Q: What are the target and the starting binder?

A: The target is a CueP family metal-binding protein from Actinomycetes, possibly one domain of it: MTSTRRAALLSAAAIALTLTISSCTASDPAPSPAASSPEGSSAVDDESLEELAGLGAEEIIAALEAVPVSERRDDLRASVESNQVLLSSDGEEISVPVPEGQHHLSVAPYVSSTHDCYYHSLTTCTGELGGEEVTVRIVDDESGEVYVDESTALHDSGYIGFWLPQDRTVTVTVTSDAGEGTVTTSTGEDDLTCLTSLQLT

The starting design is an 82-residue minibinder: GRYVEFKDIPERVRDELRRRIEESLRERGLLDDPDFRYDIDEFDFIPKPSSSDPDYQEYFAMAPLEKNGKFAYDFQLMLRVQ

Modelled complex:
């Protein structure tokens, strides 16, 4: 006995004490960013669903993924599906089409822990390795065409995303100082947009 | 065709999906939260063959979950069955 009730009590009690101490001791606001702060979070911070939908799928995805996790809106759902970005807030829902012939794939490589994910949620999905520098290579399994071969940093969210042709099978390879991982996936009408099964070893 | 209804999933898989979803919600503290409710018949389910092991079938279960009538997060869970 005890595991469920005791675990919940231990978690709640310990977290509550920690949270209380954190709120008392972590009250120093970060200094205002001096200059070069990206405009991404302020560009989408207060926009209505209609204003967001007007940006189009490419801009919505880029803008929301660039928002640091701590600055994400808590009132917005933004789900990237194969053919649409589904925006919802306060009981309203708007579908924004993905560009014809394209599939967006958001990749969150991991070392130790991951989460189950099929459609990428731009406001709630978080990967382990935010800010890590990676090299990403994405190759078409049938043609051998290299769609992606770049070195970049994962967003604060732990994700990096790419536009790929629809209806292909691709192999995604991610390399970093923490290791390398490879996963095969596909870009069909009902295929995932969220790749969280790529472990670096 | 890509979404399936919970009632159309084979019974043994439905039983395991219920168990895994409940376990995940419990680990998140949501089952003990009096402001939280869910209905598994409102979840979206996508079956697909496993890309890493062709002898396995995967089922993704997904729902936008609410707390106090407001969006809280996108629940997603994968069950792999042989």
């Amino acid at each position: 006995m005890t595991s469920t009730r005791r675990a919940a009590l231990l978690s709640a009690a310990a977290i509550a004490l920690t949270l209380t101490i954190s709120s008392c001791t972590a009250s120093d606001p970060a200094p205002s960013p001096a200059a070069s702060s990206p405009e991404g979070s302020s560009a989408v911070d207060d926009e209505s669903l209609e204003e967001l939908a007007g940006l189009g799928a490419e801009e919505i995805i880029a803008a929301l993924e660039a928002v640091p996790v701590s600055e994400r809106r808590d009132d917005l759902r933004a789900s990237v599906e194969s053919n649409q970005v589904l925006l919802s807030s306060d009981g309203e829902e708007i579908s924004v089409p993905v560009p014809e012939g394209q599939h967006h794939l958001s990749v969150a490589p991991y070392v130790s822990s991951t989460h189950d994910c099929y459609y990428h949620s731009l406001t709630t999905c978080t990967g382990e390795l935010g800010g890590e520098e990676v090299t990403v290579r994405i190759v078409d399994d049938e043609s051998g065409e290299v769609y992606v071969d770049e070195s970049t940093a994962l967003h604060d969210s732990g994700y990096i995303g790419f536009w790929l042709p629809q209806d292909r099978t691709v192999t995604v390879t991610v390399t970093s100082d923490a290791g390398e991982g490879t996963v095969t996936t596909s870009t069909g009408e009902d295929d995932l947009t969220c790749l969280t099964s790529l472990q670096l070893t | 065709g890509r979404y399936v209804e919970f009632k159309d999933i084979p019974e043994r898989v439905r039983d395991e999906l219920r168990r895994r979803i409940e376990e995940s919600l419990r680990e998140r503290g949501l089952l003990d939260d009096p402001d939280f409710r869910y209905d598994i018949d409102e979840f979206d389910f996508i079956p697909k063959p496993s890309s890493s092991d062709p002898d396995y079938q995967e089922y993704f279960a997904m729902a936008p979950l609410e707390k106090n009538g407001k969006f809280a997060y996108d629940f997603q869970l994968m069950l792999r069955v042989q």

Q: Where does the binder sit?

A: Its strands lie against target residues Asp116 to Thr124, including Tyr118 and Tyr119, and reach target Leu76 and Arg77. All structures and binding changes here are computational predictions, not experimental observations.

Q: The first round puts p.Phe60Asp and p.Phe71Ala into the binder. What happens?

A: Predicted affinity is far lower, and the binder cannot be placed reliably. In the starting design, Phe60 on the second strand rests against target Cys117 and Tyr118, while Phe71 on the third meets target Leu76, Arg77 and Thr124. Losing both rings probably removes important packing, though their contributions cannot be separated.

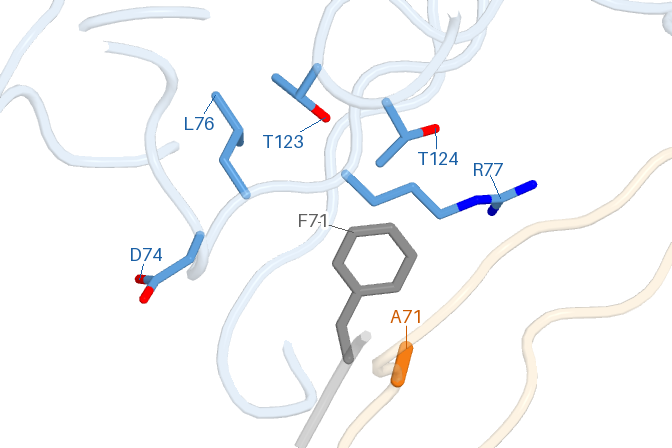
Binder p.Phe71Ala is overlaid on the earlier pose near target Leu76, Arg77 and Thr124, with the old side chain gray, the new one orange and target residues blue. Here and below, any dashes link polar atoms that lie close in one sampled model; the discussion ignores those that don't recur across predictions.

Q: What about p.Tyr3Trp with p.Phe60Met?

A: The pair is predicted to diminish binding greatly. In the binder's N-terminal loop, Tyr3 leans on target Tyr119, but tryptophan finds no lasting contact. Binder Met60 keeps target Tyr118 and loses Cys117, and the binder shifts. Either mutation could be responsible.

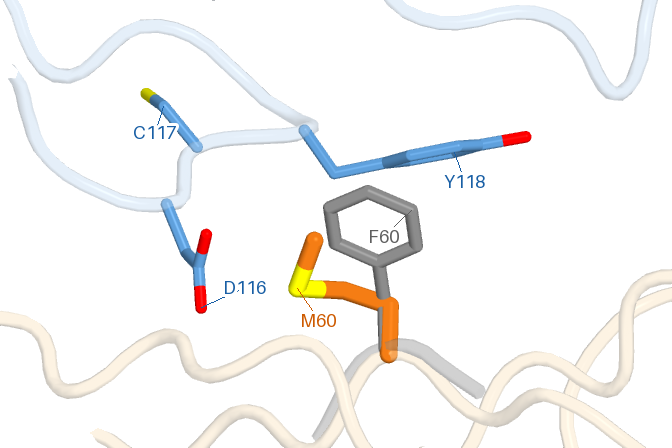
Binder p.Phe60Met is shown beside target Asp116, Cys117 and Tyr118.

Q: And p.Phe71Trp with p.Asp74His?

A: Predicted affinity decreases sharply, and no dependable pose emerges. The binder's Asp74, on the third strand, normally forms a salt bridge with target Arg77 and a hydrogen bond to Ser121. Histidine lacks that negative charge, and tryptophan may crowd the space that phenylalanine fills.

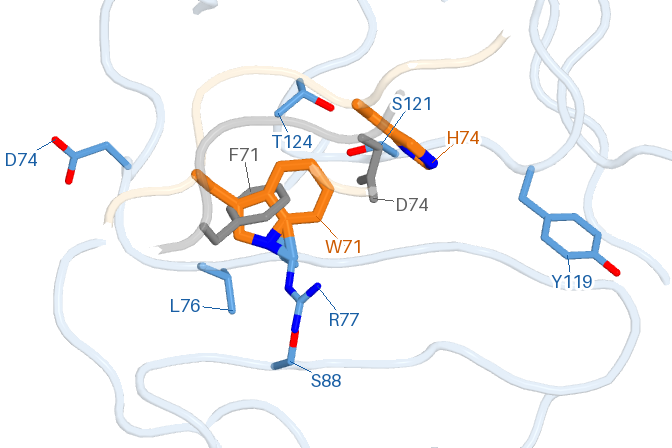
Binder p.Phe71Trp and p.Asp74His appear near target Leu76, Arg77, Ser121 and Thr124.

Q: How do p.Lys48Met and p.Ser51Thr fare?

A: They are predicted to be very harmful. On the binder's first strand, Met48 lies against target Tyr118 as lysine does, while loop residue 51 loses a faint touch on target Thr184. The damage may lie elsewhere: the binder moves, its Met62 leaves target Tyr118, and its Asp74 stops packing against target Arg77 and Ser121.

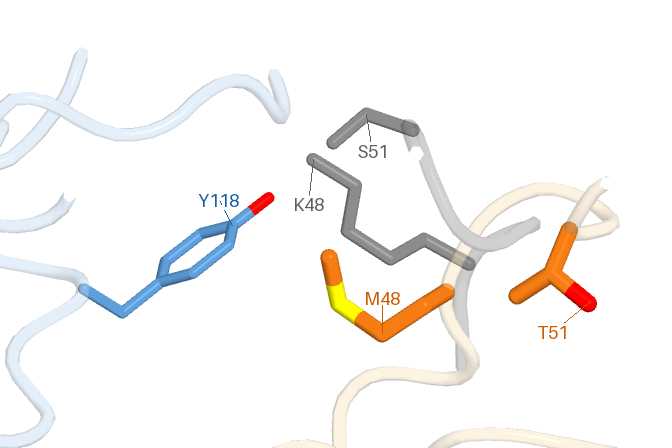
Binder p.Lys48Met and p.Ser51Thr are shown with target Tyr118, the old binder overlaid on the new pose.

Q: What does p.Asp74Glu do alone?

A: Predicted affinity is lower. Glutamate keeps the salt bridge to target Arg77 and still touches Ser121, but no longer hydrogen-bonds to it. The longer side chain seems to fit less well in this design, and the pose moves.

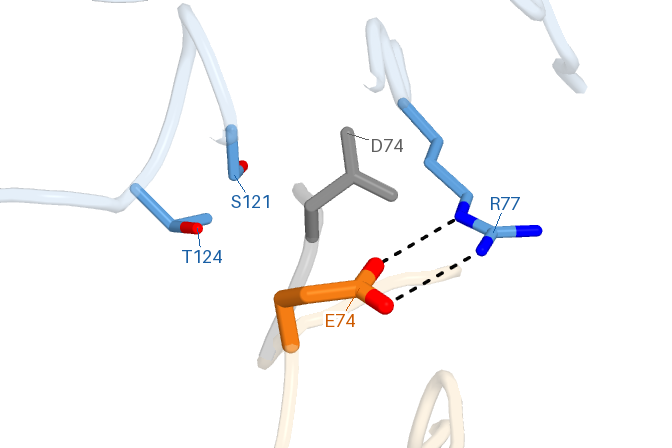
Binder p.Asp74Glu is drawn with target Arg77, Ser121 and Thr124.

Q: And p.Asp74Met?

A: Predicted affinity decreases steeply. Methionine only grazes target Ser121 and Thr124, with neither salt bridge nor hydrogen bond. Binder Lys48 gains a salt bridge to target Asp191, but binder Phe60 loses target Cys117. Since glutamate costs less, the negative charge probably matters.

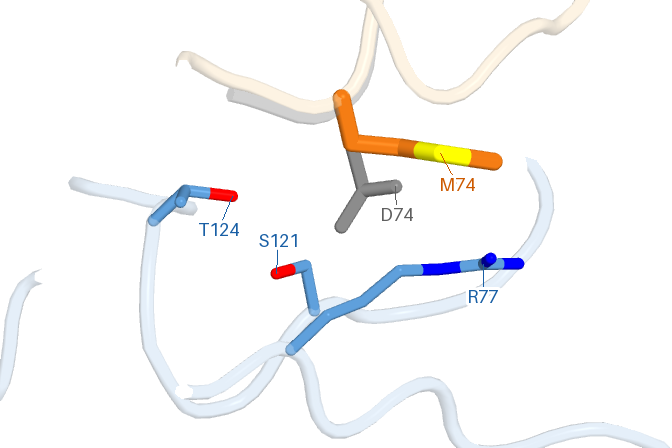
Binder p.Asp74Met is shown near target Arg77, Ser121 and Thr124.

Q: What comes of p.Lys48Tyr with p.Leu77Gln?

A: Predicted affinity is much lower, with no trustworthy placement. A bulky ring replaces the flexible binder lysine beside target Tyr118. Binder Leu77, on the third strand, only brushes target Asp116, so a polar replacement might instead disturb the binder's own fold. The cause remains uncertain.

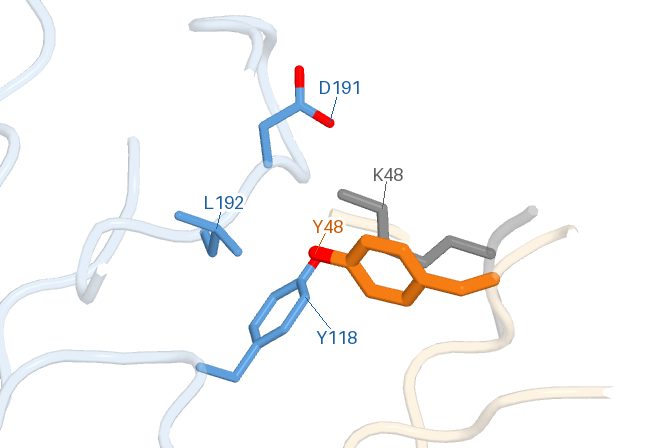
Binder p.Lys48Tyr is overlaid on the earlier pose near target Tyr118, Asp191 and Leu192.

Q: What about p.Phe60Tyr with p.Tyr73Asp?

A: This pair is predicted to boost binding. Binder Tyr60 preserves the aromatic packing on target Cys117 and Tyr118. On the third strand, Asp73 gives up most of tyrosine's contact with target Thr124, and in the adjusted pose binder Asp74 gains a hydrogen bond to that threonine. Neither mutation can take sole credit, and both carry forward in the best design so far.

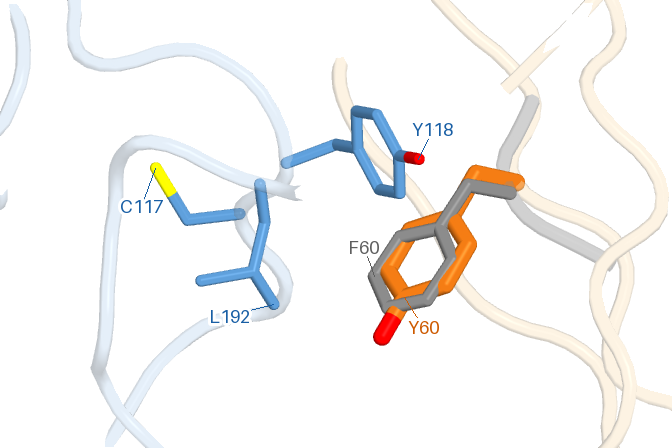
Binder p.Phe60Tyr appears beside target Cys117, Tyr118 and Leu192.

Q: On that design, what do p.Tyr3Lys and p.Asp74Ile do?

A: They are predicted to be strongly harmful. Binder residue 3 only skims target Tyr119 before and after. Binder Ile74 loses the salt bridge to target Arg77 and the hydrogen bonds to Ser121 and Thr124, and the displaced binder sheds packing on both target tyrosines. This again suggests a need for an acid, although Lys3 may contribute.

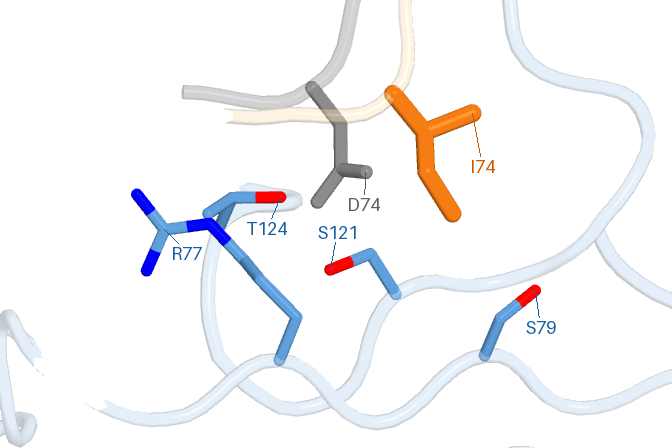
Binder p.Asp74Ile is drawn with target Arg77, Ser79, Ser121 and Thr124.

Q: How about p.Met62Leu?

A: Predicted affinity increases. On the binder's second strand, methionine contacts target Tyr118, whereas leucine reaches Tyr119 as well. Binder Tyr3 also gains a hydrogen bond to target Tyr119. Leucine's forked, nonpolar tip probably fits the neighboring rings better, and it joins the best design so far.

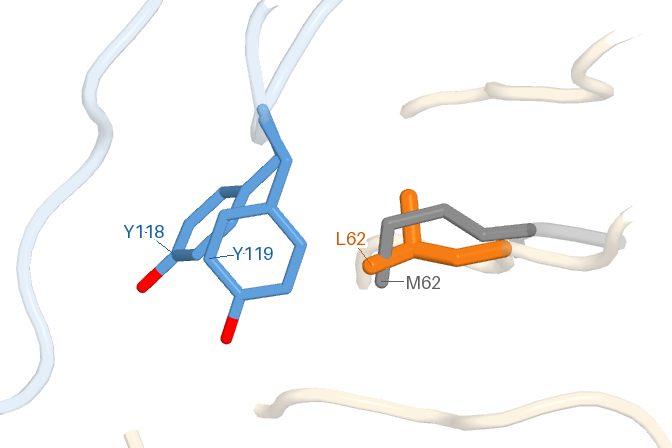
Binder p.Met62Leu is shown against target Tyr118 and Tyr119.

Q: And p.Lys70Arg with p.Asp74Glu?

A: They are predicted to be harmless, leaving affinity about level. On the binder's third strand, Arg70 forms a salt bridge with target Asp90, where lysine has no stable partner. Binder Glu74 holds target Arg77 but drops the hydrogen bonds to Ser121 and Thr124. Gain and loss may cancel, and the pair is not kept.

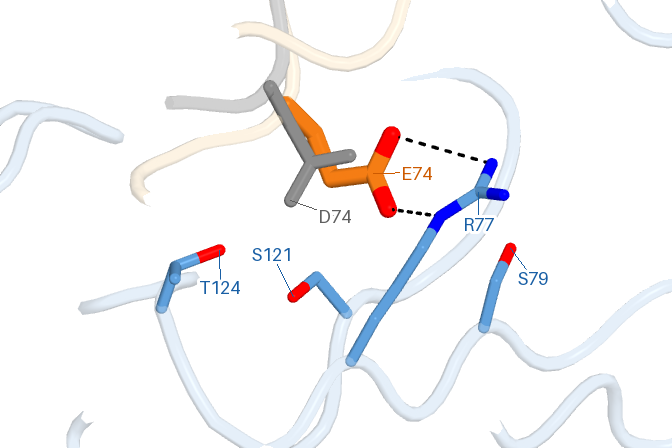
Binder p.Asp74Glu appears with target Arg77, Ser79, Ser121 and Thr124, the old binder overlaid on the new pose.

Q: What follows from p.Arg20Tyr with p.Leu62Ile?

A: The combination is predicted to diminish binding. Residue 20, in the binder's first helix, loses a marginal contact with target Asp116. Binder Ile62 still meets both target tyrosines, but the pose changes and binder Asp74 loses its hydrogen bond to target Thr124. Isoleucine's branching nearer the backbone could be involved, as could Tyr20.

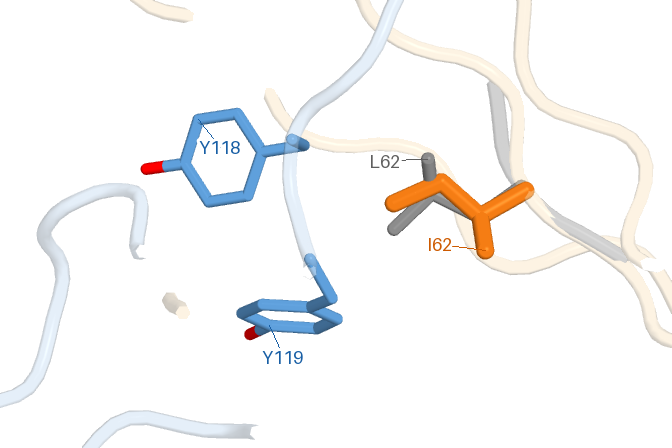
Binder p.Leu62Ile is drawn beside target Tyr118 and Tyr119.

Q: What about p.Pro47Val with p.Asp74Glu?

A: Predicted affinity is higher. Binder residue 47, on the first strand, has no persistent target contact either way. Binder Glu74 keeps the salt bridge to target Arg77 without aspartate's hydrogen bonds. As the binder resettles, its Lys48 leaves target Tyr118 and Asp191, its Gly1 backbone hydrogen-bonds to Asp191, and its Tyr3 packs against target Arg5 and Asp190.

Glutamate alone lowers predicted affinity in the starting design, so context seems to matter, perhaps because valine relieves proline's constraint on the strand. Both mutations enter the best design so far.

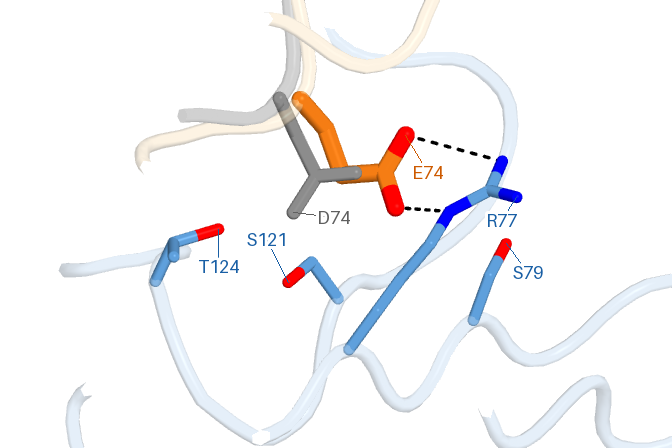
Binder p.Asp74Glu is shown near target Arg77, Ser79, Ser121 and Thr124, with the old binder superimposed on the new pose.

Q: What does p.Asp44Ile do?

A: Predicted affinity is essentially unchanged. Binder Asp44, on the first strand, only skims target Thr4 and Arg5, and isoleucine makes no lasting contact. The pose moves, but there is apparently little to lose here. The aspartate stays.

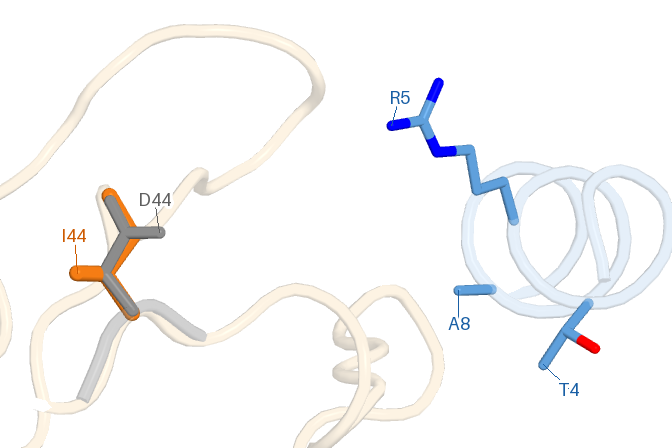
Binder p.Asp44Ile appears near target Thr4, Arg5 and Ala8.

Q: And p.Ala72Leu with p.Leu77Tyr?

A: They are predicted to be neutral. Despite their added bulk, these third-strand binder residues still only graze target Thr124 and Asp116, respectively. Binder Asp73 settles against target Thr124 without a clear benefit, and neither mutation is retained.

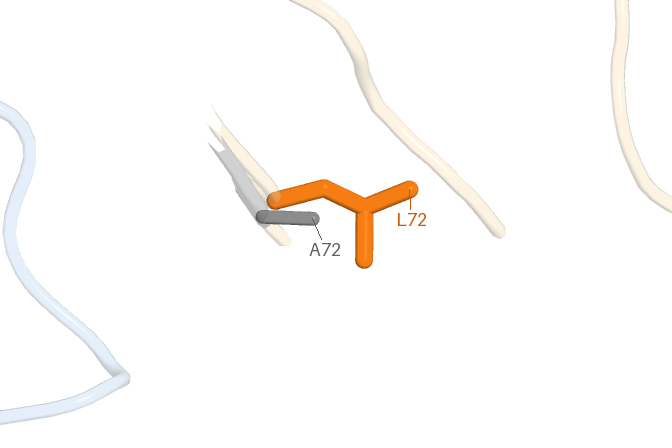
Binder p.Ala72Leu is shown, with no target residue near enough to draw.

Q: Which design is best overall?

A: The one carrying p.Pro47Val, p.Phe60Tyr, p.Met62Leu, p.Tyr73Asp and p.Asp74Glu. Its interface is confidently modelled, and its predicted affinity is far higher than at the start: GRYVEFKDIPERVRDELRRRIEESLRERGLLDDPDFRYDIDEFDFIVKPSSSDPDYQEYYALAPLEKNGKFADEFQLMLRVQ

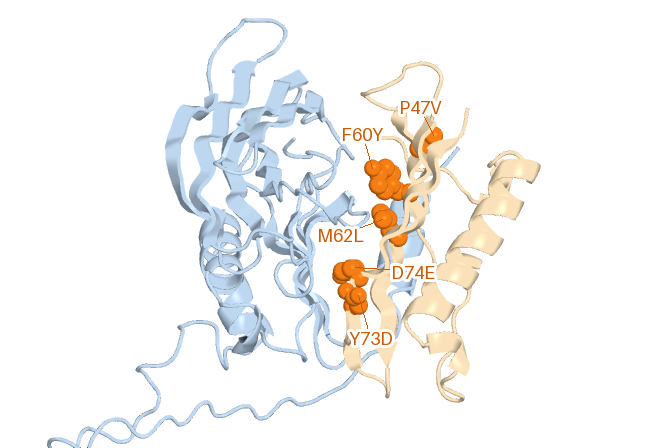
The whole final complex shows the target in pale blue and the binder in pale orange, with side chains that differ from the start as orange spheres.

Q: What does this target want from a binder?

A: The predictions favor nonpolar packing around target Tyr118 and Tyr119, supplied by binder Ile46, an aromatic ring at 60 and leucine at 62. They also favor an acid at binder position 74 facing target Arg77, with the choice of aspartate or glutamate depending on the surrounding design. Binder Phe71 and Pro64 pack against that same arginine.

Hydrogen bonds complete the modelled interface. Binder Gln76 reaches the backbone of both target tyrosines, the backbone of binder Met78 bonds to target Asp116, and binder Asp73 bonds to target Thr124. At the binder's N-terminus, Gly1 and Tyr3 engage target Arg5, Tyr119, Asp190 and Asp191.

The predictions argue most clearly against removing the negative charge at binder position 74. Replacing binder Tyr3, Lys48 or Phe71, or losing the ring at 60, also looks risky, though that evidence comes only from paired mutations. Larger nonpolar side chains at peripheral binder positions 44, 72 and 77 bring no predicted gain.